User: The target is holo-[acyl-carrier-protein] synthase from Spiroplasma.

Target sequence: MKNVGIDIIEINRMQLKPEFIKRYLSQEEWKEFQTLATEFSKKQFLASKWALKEAIYKALPSEHLVFDQINITENEYGQPTVKIKDYQISLSLSHNQTNVVAIAICH

Starting nanobody, numbered sequentially along the chain: EVQLVESGGGVVQPGGSLRLSCAASGFTLSLYPMYWYRQAAGIERELIASIGSTGLTFYVDSVKGRFTISRDNSENTMYLQMNSLRAEDTGLYYCARQGRIRSPFVINIDYWGQGTLVTVSS

Computed backbone of the complex, before any changes:
Amino acid sequence: MKNVGIDIIEINRMQLKPEFIKRYLSQEEWKEFQTLATEFSKKQFLASKWALKEAIYKALPSEHLVFDQINITENEYGQPTVKIKDYQISLSLSHNQTNVVAIAICH
Amino acid sequence: EVQLVESGGGVVQPGGSLRLSCAASGFTLSLYPMYWYRQAAGIERELIASIGSTGLTFYVDSVKGRFTISRDNSENTMYLQMNSLRAEDTGLYYCARQGRIRSPFVINIDYWGQGTLVTVSS
């Protein structure tokens, strides 16, 4: 069965402590996180990854997903992408100064 | 059923070493983030180390450089190598499995072992 997942999260609530972050970032995402210069860019990055992964989790209710194994990359157009088994998953993300919204569609 | 069984605790002198084991059954250990916690008498359990499903590790400052978390997927077992032990390392050591992630702000544990006692005394 194919589904849609959506999630919203407040950027300023994100915690910058490694023990929380490493639970849901992949190794590549952790490396990218460490290159970010400002607290706001760090929190926005974390909020974006969390919201995308939560949306993916909601779109794949029958799968056992471990968030640190989900690696979100960007295609040539800057759109978020993910590879999970043979699923066809479309991702989109939007934000303002306070919130991030993510959607995942599996077909 | 999910079970976690710790072993390898004991009495050791300061500066000594111990290797703790956490044997997992009822699930594939490498598919879950796993944790070591310790509890001194009268104090809440504290996180000391973790290993993610991809192998990414974390250590609290008080054990960094002295403790090493690892796993053996063929034995479905996680380890904690403890070197340069100190009196303040005395406590009951628990392994724990991450439960469903519900928020980025809280570590959720769904299964705990019963603990193995480590005593560091001169």
């Amino acid at each position: 069965m194919k589904n849609v997942g959506i999630d919203i999260i407040e950027i300023n609530r994100m915690q910058l402590k490694p023990e929380f972050i490493k639970r849901y970032l992949s190794q590549e995402e952790w490396k990218e996180f460490q290159t970010l210069a400002t607290e706001f860019s760090k929190k926005q990055f974390l909020a974006s990854k969390w919201a995308l992964k939560e949306a993916i989790y909601k779109a794949l209710p029958s799968e056992h997903l471990v968030f640190d194994q989900i690696n979100i990359t960007e295609n040539e157009y800057g759109q978020p992408t993910v590879k999970i088994k043979d699923y066809q998953i479309s991702l989109s993300l939007s934000h303002n100064q306070t919130n991030v919204v993510a959607i995942a569609i599996c077909h | 059923e999910v079970q976690l069984v710790e072993s390898g605790g004991g009495v050791v002198q300061p500066g000594g070493s111990l290797r703790l084991s956490c044997a997992a059954s009822g699930f594939t250990l490498s598919l879950y983030p796993m944790y070591w916690y310790r509890q001194a008498a009268g104090i809440e359990r504290e996180l000391i180390a973790s290993i993610g499903s991809t192998g990414l590790t974390f250590y609290v400052d008080s054990v960094k450089g002295r403790f090493t978390i690892s796993r053996d997927n063929s034995e479905n077992t996680m380890y904690l190598q403890m070197n340069s032990l100190r009196a303040e390392d005395t406590g009951l050591y628990y392994c724990a499995r991450q439960g469903r992630i519900r928020s980025p702000f809280v570590i959720n544990i769904d299964y705990w072992g019963q603990g193995t006692l480590v005593t560091v005394s001169s």

Model: All structures and binding effects discussed here come from computation rather than measurement.

User: The first round is S103G in the binder's CDR3, where S103 makes a backbone hydrogen bond to target R23. Judge the variant: does binding drop?

Model: Yes, predicted binding drops, so the start remains the working design. No reliable pose emerges. Glycine could make the same backbone bond, but its flexibility may loosen the loop.

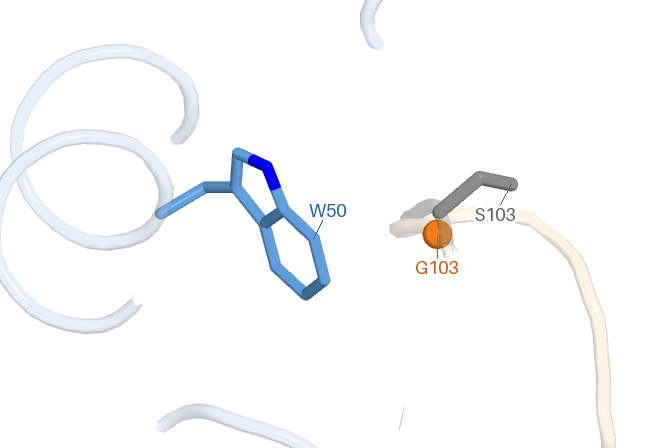
S103G beside target W50, with the old side chain in gray, the new residue in orange and the target in blue. The close-ups each come from a single predicted structure, whose polar contacts are dashed; the description keeps to bonds found in a majority of the models.

User: Binder I101, also in CDR3, rests against target W50 and F67. Does the I101P variant retain less affinity than the working design?

Model: Yes, it is predicted to retain less, and its placement is uncertain. Proline probably covers those aromatic rings less well than isoleucine, and it also restricts the backbone.

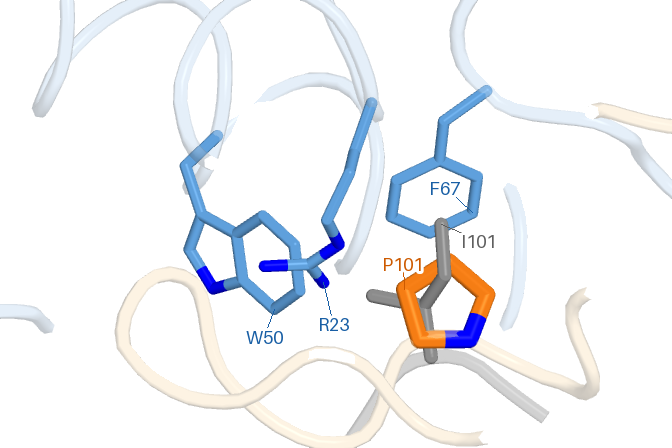
I101P with target R23, W50 and F67.

User: In CDR2, L56 lies against target K22 and W30. Does L56N make this a better binder?

Model: No, a worse one by prediction, with no dependable pose. A small polar amide is likely a poor substitute for leucine beside a tryptophan ring and the hydrocarbon stretch of a lysine.

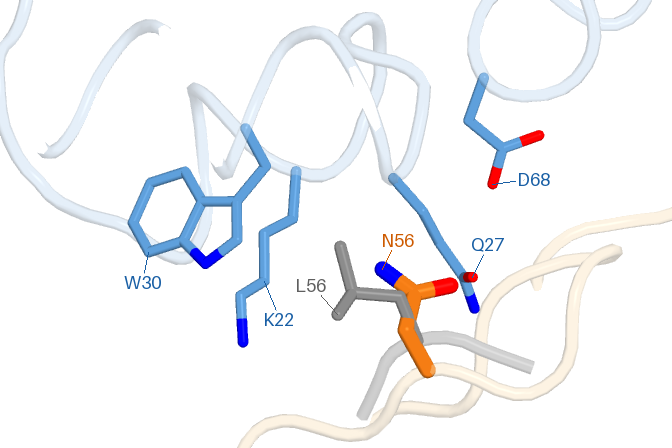
L56N with target K22, Q27, W30 and D68.

User: R100 in CDR3 leans on target Y57 and hydrogen-bonds to it. Any binding benefit from R100Y?

Model: None, it's a predicted liability. The new contacts are unresolved, but a rigid tyrosine may be unable to reproduce arginine's reach and bonding geometry.

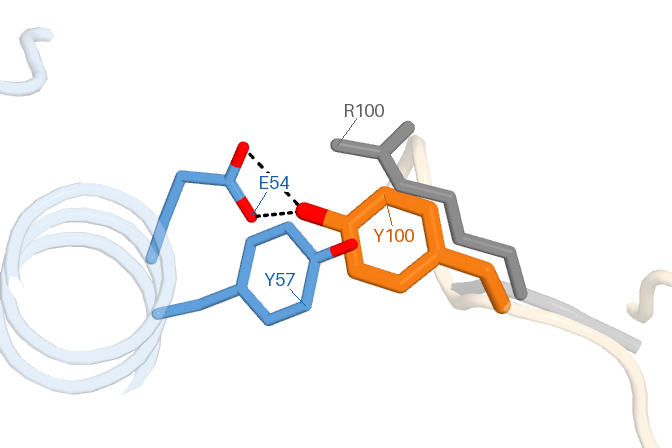
R100Y with target E54 and Y57.

User: Back to binder S103 and its backbone bond to target R23. S103D would impair recognition of the target. True?

Model: Not true; predicted recognition stays about steady, and the working design keeps serine. D103 preserves the bond, and binder I101 gains contact with target R23. Since aspartate is tolerated and glycine is not, this position may matter mostly for backbone shape.

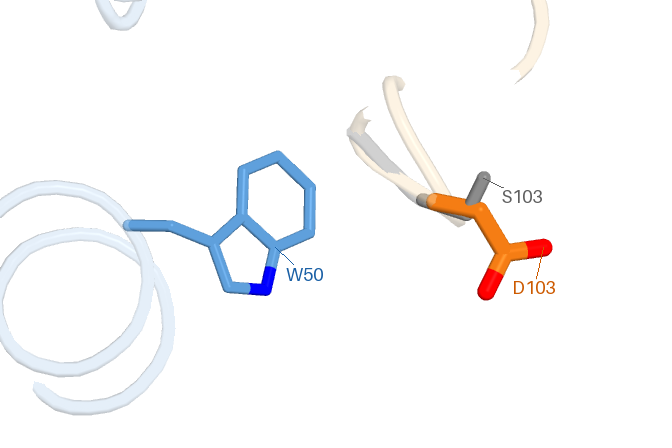
S103D beside target W50.

User: S53 in CDR2 hydrogen-bonds to target D68 and Q69, while I107 in CDR3 sits against target F20 and R23. Judge S53L with I107W: does binding drop?

Model: Yes, it drops sharply in the prediction, leaving no trustworthy pose. Leucine removes a bonding hydroxyl and tryptophan may crowd its neighbours, but the two effects can't be separated.

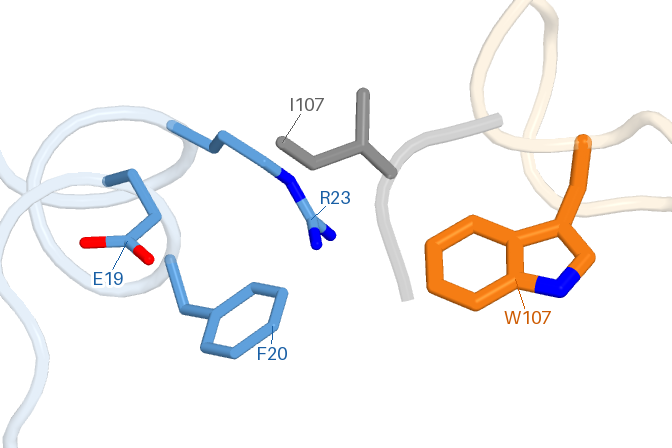
I107W with target E19, F20 and R23, the variant overlaid on the earlier design's pose.

User: Next come F58H, P104Y and V106W. F58 in CDR2 touches target P18 and E19. In CDR3, P104 nestles among target I9, M14, Y24 and W50, and V106 has a backbone bond to target R23. Does this variant retain less affinity?

Model: Yes, far less as computed, and it can't be placed reliably. Tyrosine may be too large for the hydrophobic pocket that holds proline, although any of the swaps could contribute.

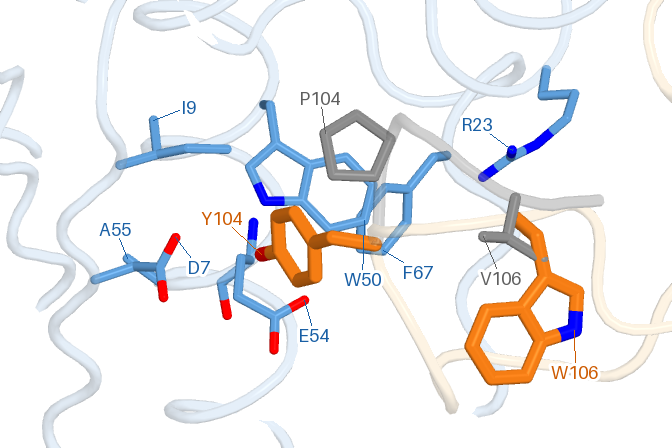
P104Y and V106W overlaid on the earlier design's pose, with target residues including I9, R23, W50 and F67.

User: Does F58R alone, replacing the ring that meets target P18 and E19, make a better binder?

Model: No, a worse one in the model. Arginine could in principle pair with target E19, but no settled pose supports that. Losing a flat ring against target P18 is a plausible cost.

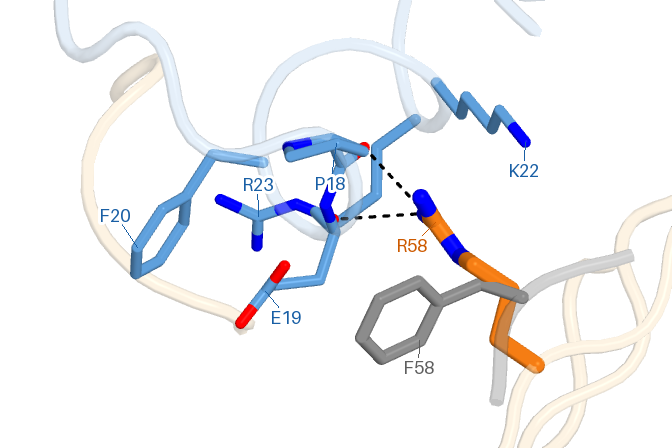
F58R with target P18, E19, F20, K22 and R23.

User: L31 in CDR1 only grazes target H64 and V66, while binder S53 bonds to target D68 and Q69. Any benefit from L31I with S53G?

Model: None, the pair is a predicted liability, with an uncertain binding geometry. Glycine gives up serine's hydroxyl and may slacken CDR2, though the branching of isoleucine could also matter.

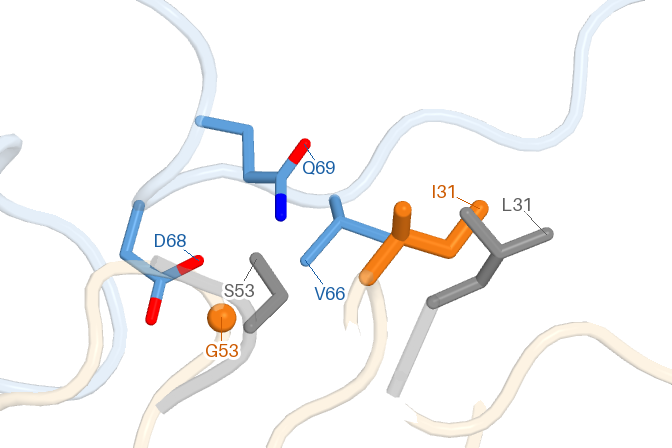
S53G and L31I with target V66, D68 and Q69.

User: F58K puts lysine in place of the binder's ring against target P18 and E19. It would impair recognition. True?

Model: True, recognition is expected to suffer, and the new contacts are unclear. With both arginine and lysine faring worse, a positive charge near target E19 seems not to compensate for the lost aromatic packing.

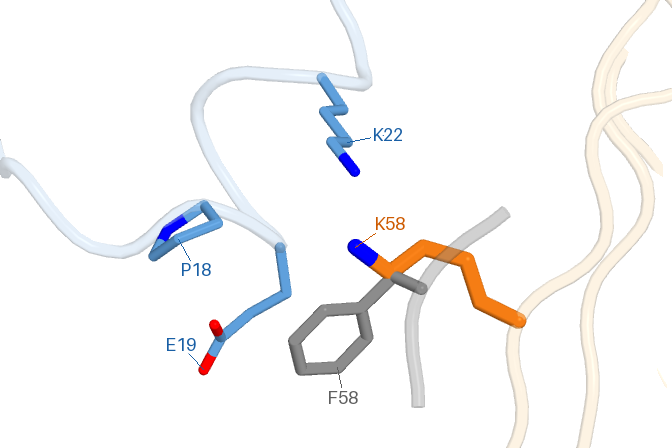
F58K with target P18, E19 and K22.

User: S30 in CDR1 brushes target Q69, and F105 in CDR3 lies on target R13 and M14. Judge S30T with F105M: does binding drop?

Model: No, predicted binding climbs, and both swaps enter the working design. T30 still just skims target Q69. M105 contacts target R13 and Q15, and binder I101 picks up target R23. Flexible methionine may fit this spot better than a rigid ring, but neither swap is tested alone.

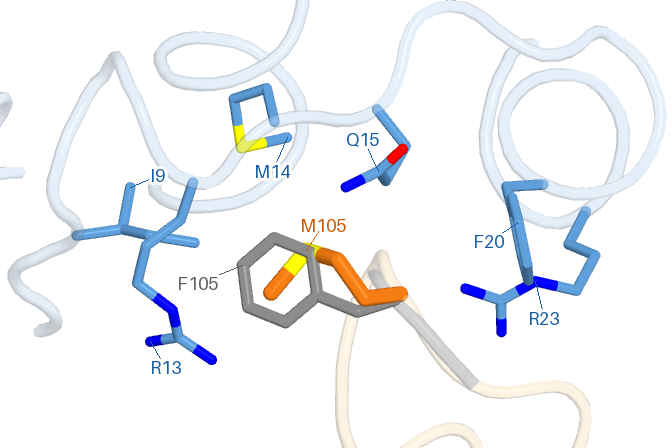
F105M with target I9, R13, M14, Q15, F20 and R23.

User: Now Y32T, R102I and P104M. Y32 in CDR1 touches and hydrogen-bonds to target H64, and R102 in CDR3 hardly reaches target W50. Binder P104 fills its pocket and now has a backbone bond to target R23. Does the variant retain less affinity than the working design?

Model: Yes, much less by prediction, and no clear pose results. Threonine may fall short of target H64, and losing proline may unsettle CDR3, but the blame can't be assigned to one swap.

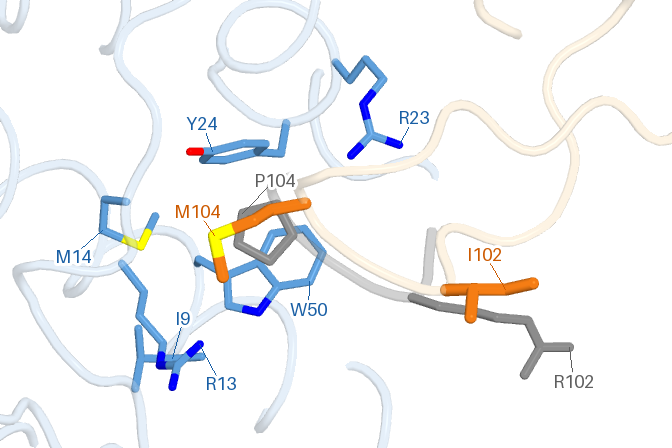
P104M and R102I with target I9, R13, M14, R23, Y24 and W50.

User: Binder M105 rests on target R13 and Q15. Does M105N make a better binder?

Model: Yes, a far better one as modelled, and it becomes the working design. N105 hydrogen-bonds to the backbone of target R13 and Q15 and touches Q15 and F20. The likely explanation is that its amide satisfies backbone groups that a greasy side chain only covers. The gain comes despite the loss of a salt bridge between binder R100 and target E54.

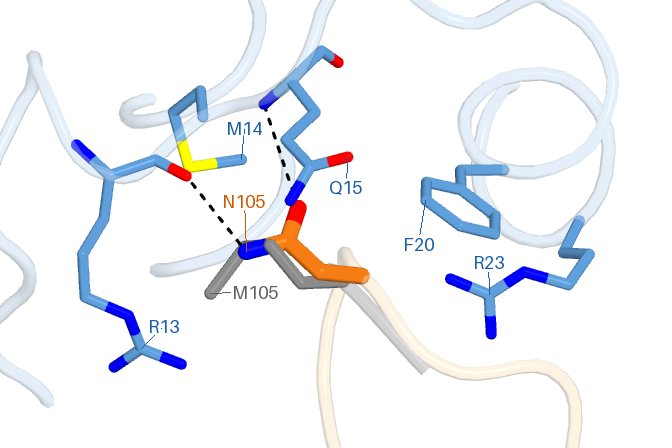
M105N with target R13, M14, Q15, F20 and R23.

User: T54 in CDR2 currently touches target Q27 and makes a backbone bond to it. Binder F58 meets target P18 and E19, and N105 bonds to the target backbone at R13 and Q15. Any benefit from T54S, F58Y and N105F together?

Model: None, they're a large predicted liability. S54 keeps the same contacts, and Y58 adds a hydrogen bond to target E19. F105 returns to target R13 and M14 without asparagine's bonds, which is probably the main cost. Target R23 also loses its contact with binder Q98 and its backbone bond with binder P104.

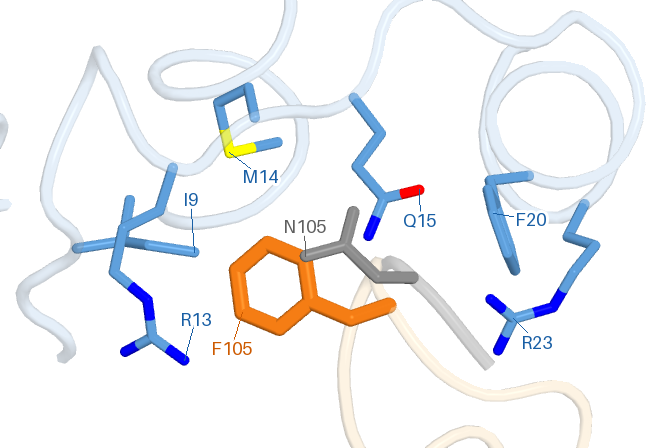
N105F with target I9, R13, M14, Q15, F20 and R23.

User: Binder L56 touches target K22 and W30, binder I101 now touches target R23, Y24, W50 and F67, and N105 bonds to the target backbone. Combining L56F, I101P and N105F would impair recognition. True?

Model: True, predicted recognition is severely impaired, with no credible pose. I101P already hurts alone, and N105F removes the bonding amide, so both are suspects. The effect of L56F stays unknown.

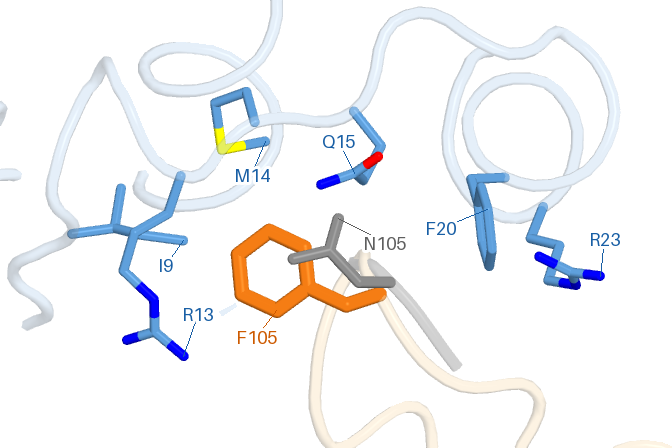
N105F among target I9, R13, M14, Q15, F20 and R23.

User: Take just F58Y and N105F, changing the ring against target P18 and E19 and the amide bonded to target R13 and Q15. Judge this variant: does binding drop?

Model: Yes, computed binding drops steeply. Y58 again bonds to target E19, F105 lies on target R13 and M14, and binder Q98 and P104 lose the same links to target R23. The drop therefore doesn't require T54S. N105F is the likeliest cause, though F58Y is not isolated.

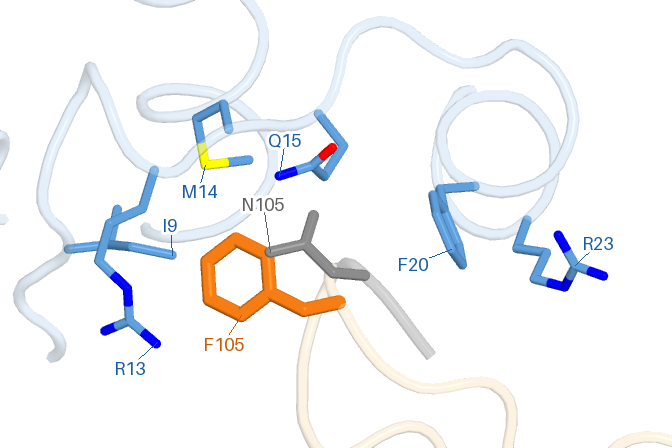
N105F beside target I9, R13, M14, Q15, F20 and R23.

User: This round combines T54S, L56M and Q98E. T54 contacts target Q27, L56 lies against target K22 and W30, and Q98 in CDR3 touches target R23. Does the variant retain less affinity?

Model: No, it is predicted to hold more, and all three swaps join the working design. E98 forms a salt bridge with target R23. S54 keeps the backbone bond to target Q27 and adds hydrogen bonds to D68, while M56 spans target K22, Q27 and W30.

Binder L31 gains a backbone bond to target H64, and binder S53 now bonds to target Q69 through backbone instead. Binder P33 and I101 lose touch with target V66 and Y24, respectively. Charge pairing and a better seated CDR2 could each explain the gain, so the credit stays with the set.

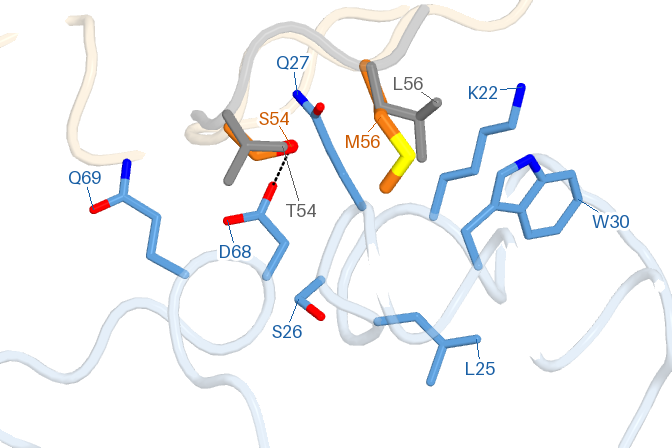
L56M and T54S with target residues including K22, Q27, W30 and D68.

User: Binder Y32 leans on target H64, and F58 on target P18 and E19. Binder P104 sits among target M14, Y24 and W50, with a backbone bond to R23. Do Y32I, F58L and P104Q make a better binder?

Model: No, a far worse one by prediction, and its pose is unresolved. The swaps remove aromatic rings and put a flexible polar residue at a hydrophobic pocket. Any of these changes could be responsible.

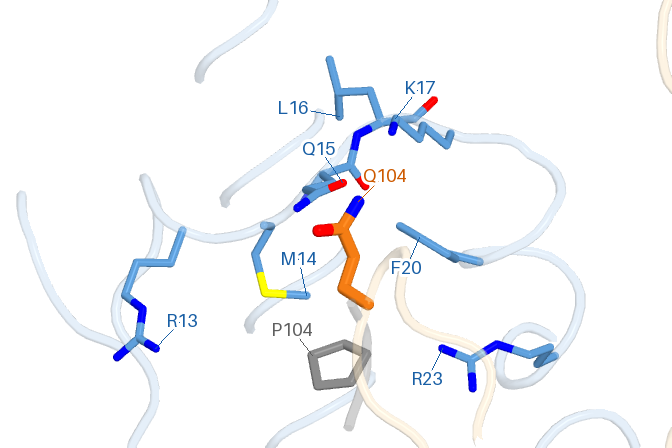
P104Q overlaid on the earlier design's pose, with target residues including R13, M14, F20 and R23.

User: Binder I101 now rests against target R23 and W50. Any binding benefit from I101D?

Model: None, it's a major predicted liability. D101 finds no lasting contact with the target, although binder E98 gains packing against target R23. Even with that arginine nearby, a short charged side chain seems unable to replace hydrophobic contact with target W50.

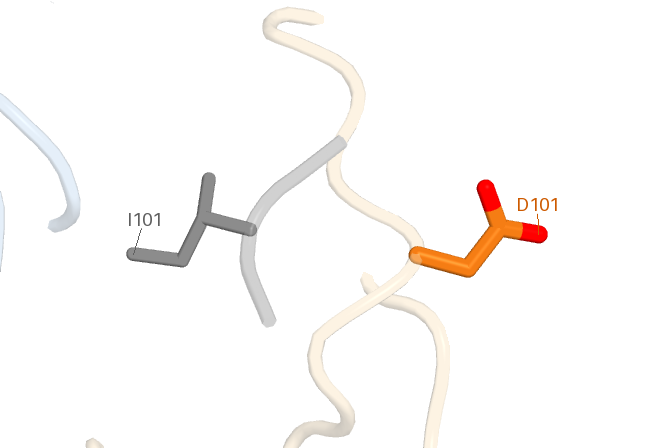
I101D with the old binder overlaid on the new pose and no target residue near enough to draw.

User: Which design ranks highest overall?

Model: The working design from the T54S, L56M and Q98E round, which also carries S30T and F105N relative to the start. It is predicted to bind far better than the start, and its interface is modelled with confidence.

Final sequence: EVQLVESGGGVVQPGGSLRLSCAASGFTLTLYPMYWYRQAAGIERELIASIGSSGMTFYVDSVKGRFTISRDNSENTMYLQMNSLRAEDTGLYYCAREGRIRSPNVINIDYWGQGTLVTVSS

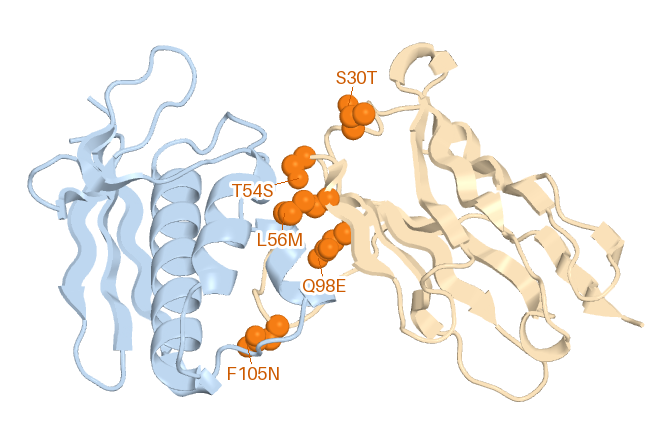
The whole final complex, with the target in pale blue, the binder in pale orange and side chains that differ from the start as orange spheres.

User: What does this target want from a binder?

Model: The predictions favor a CDR3 that combines hydrophobic packing with well placed polar groups. Isoleucine at 101 and proline at 104 cover the patch around target W50, and arginine at 100 engages target Y57. The clearest single gain is asparagine at 105, bonding to the target backbone at R13 and Q15. Target R23 is a hub, with backbone bonds to binder 103, 104 and 106, packing from I101 and I107, and a salt bridge from E98.

In CDR2, they favor small hydroxyl residues at 53 and 54 near target D68 and Q69, leucine or methionine at 56 against target W30, and phenylalanine at 58 over target P18 and E19. In CDR1, Y32 stays against target H64. Support for the choices at 30, 32, 53, 54, 98, 104 and 107, and for methionine at 56, comes only from contacts and combined swaps.

They disfavor proline or aspartate at 101, tyrosine at 100, asparagine at 56, positive charge at 58, and glycine at 103, where serine or aspartate serves. With less certainty, they also argue against replacing P104 or putting a bulky hydrophobic ring at 105.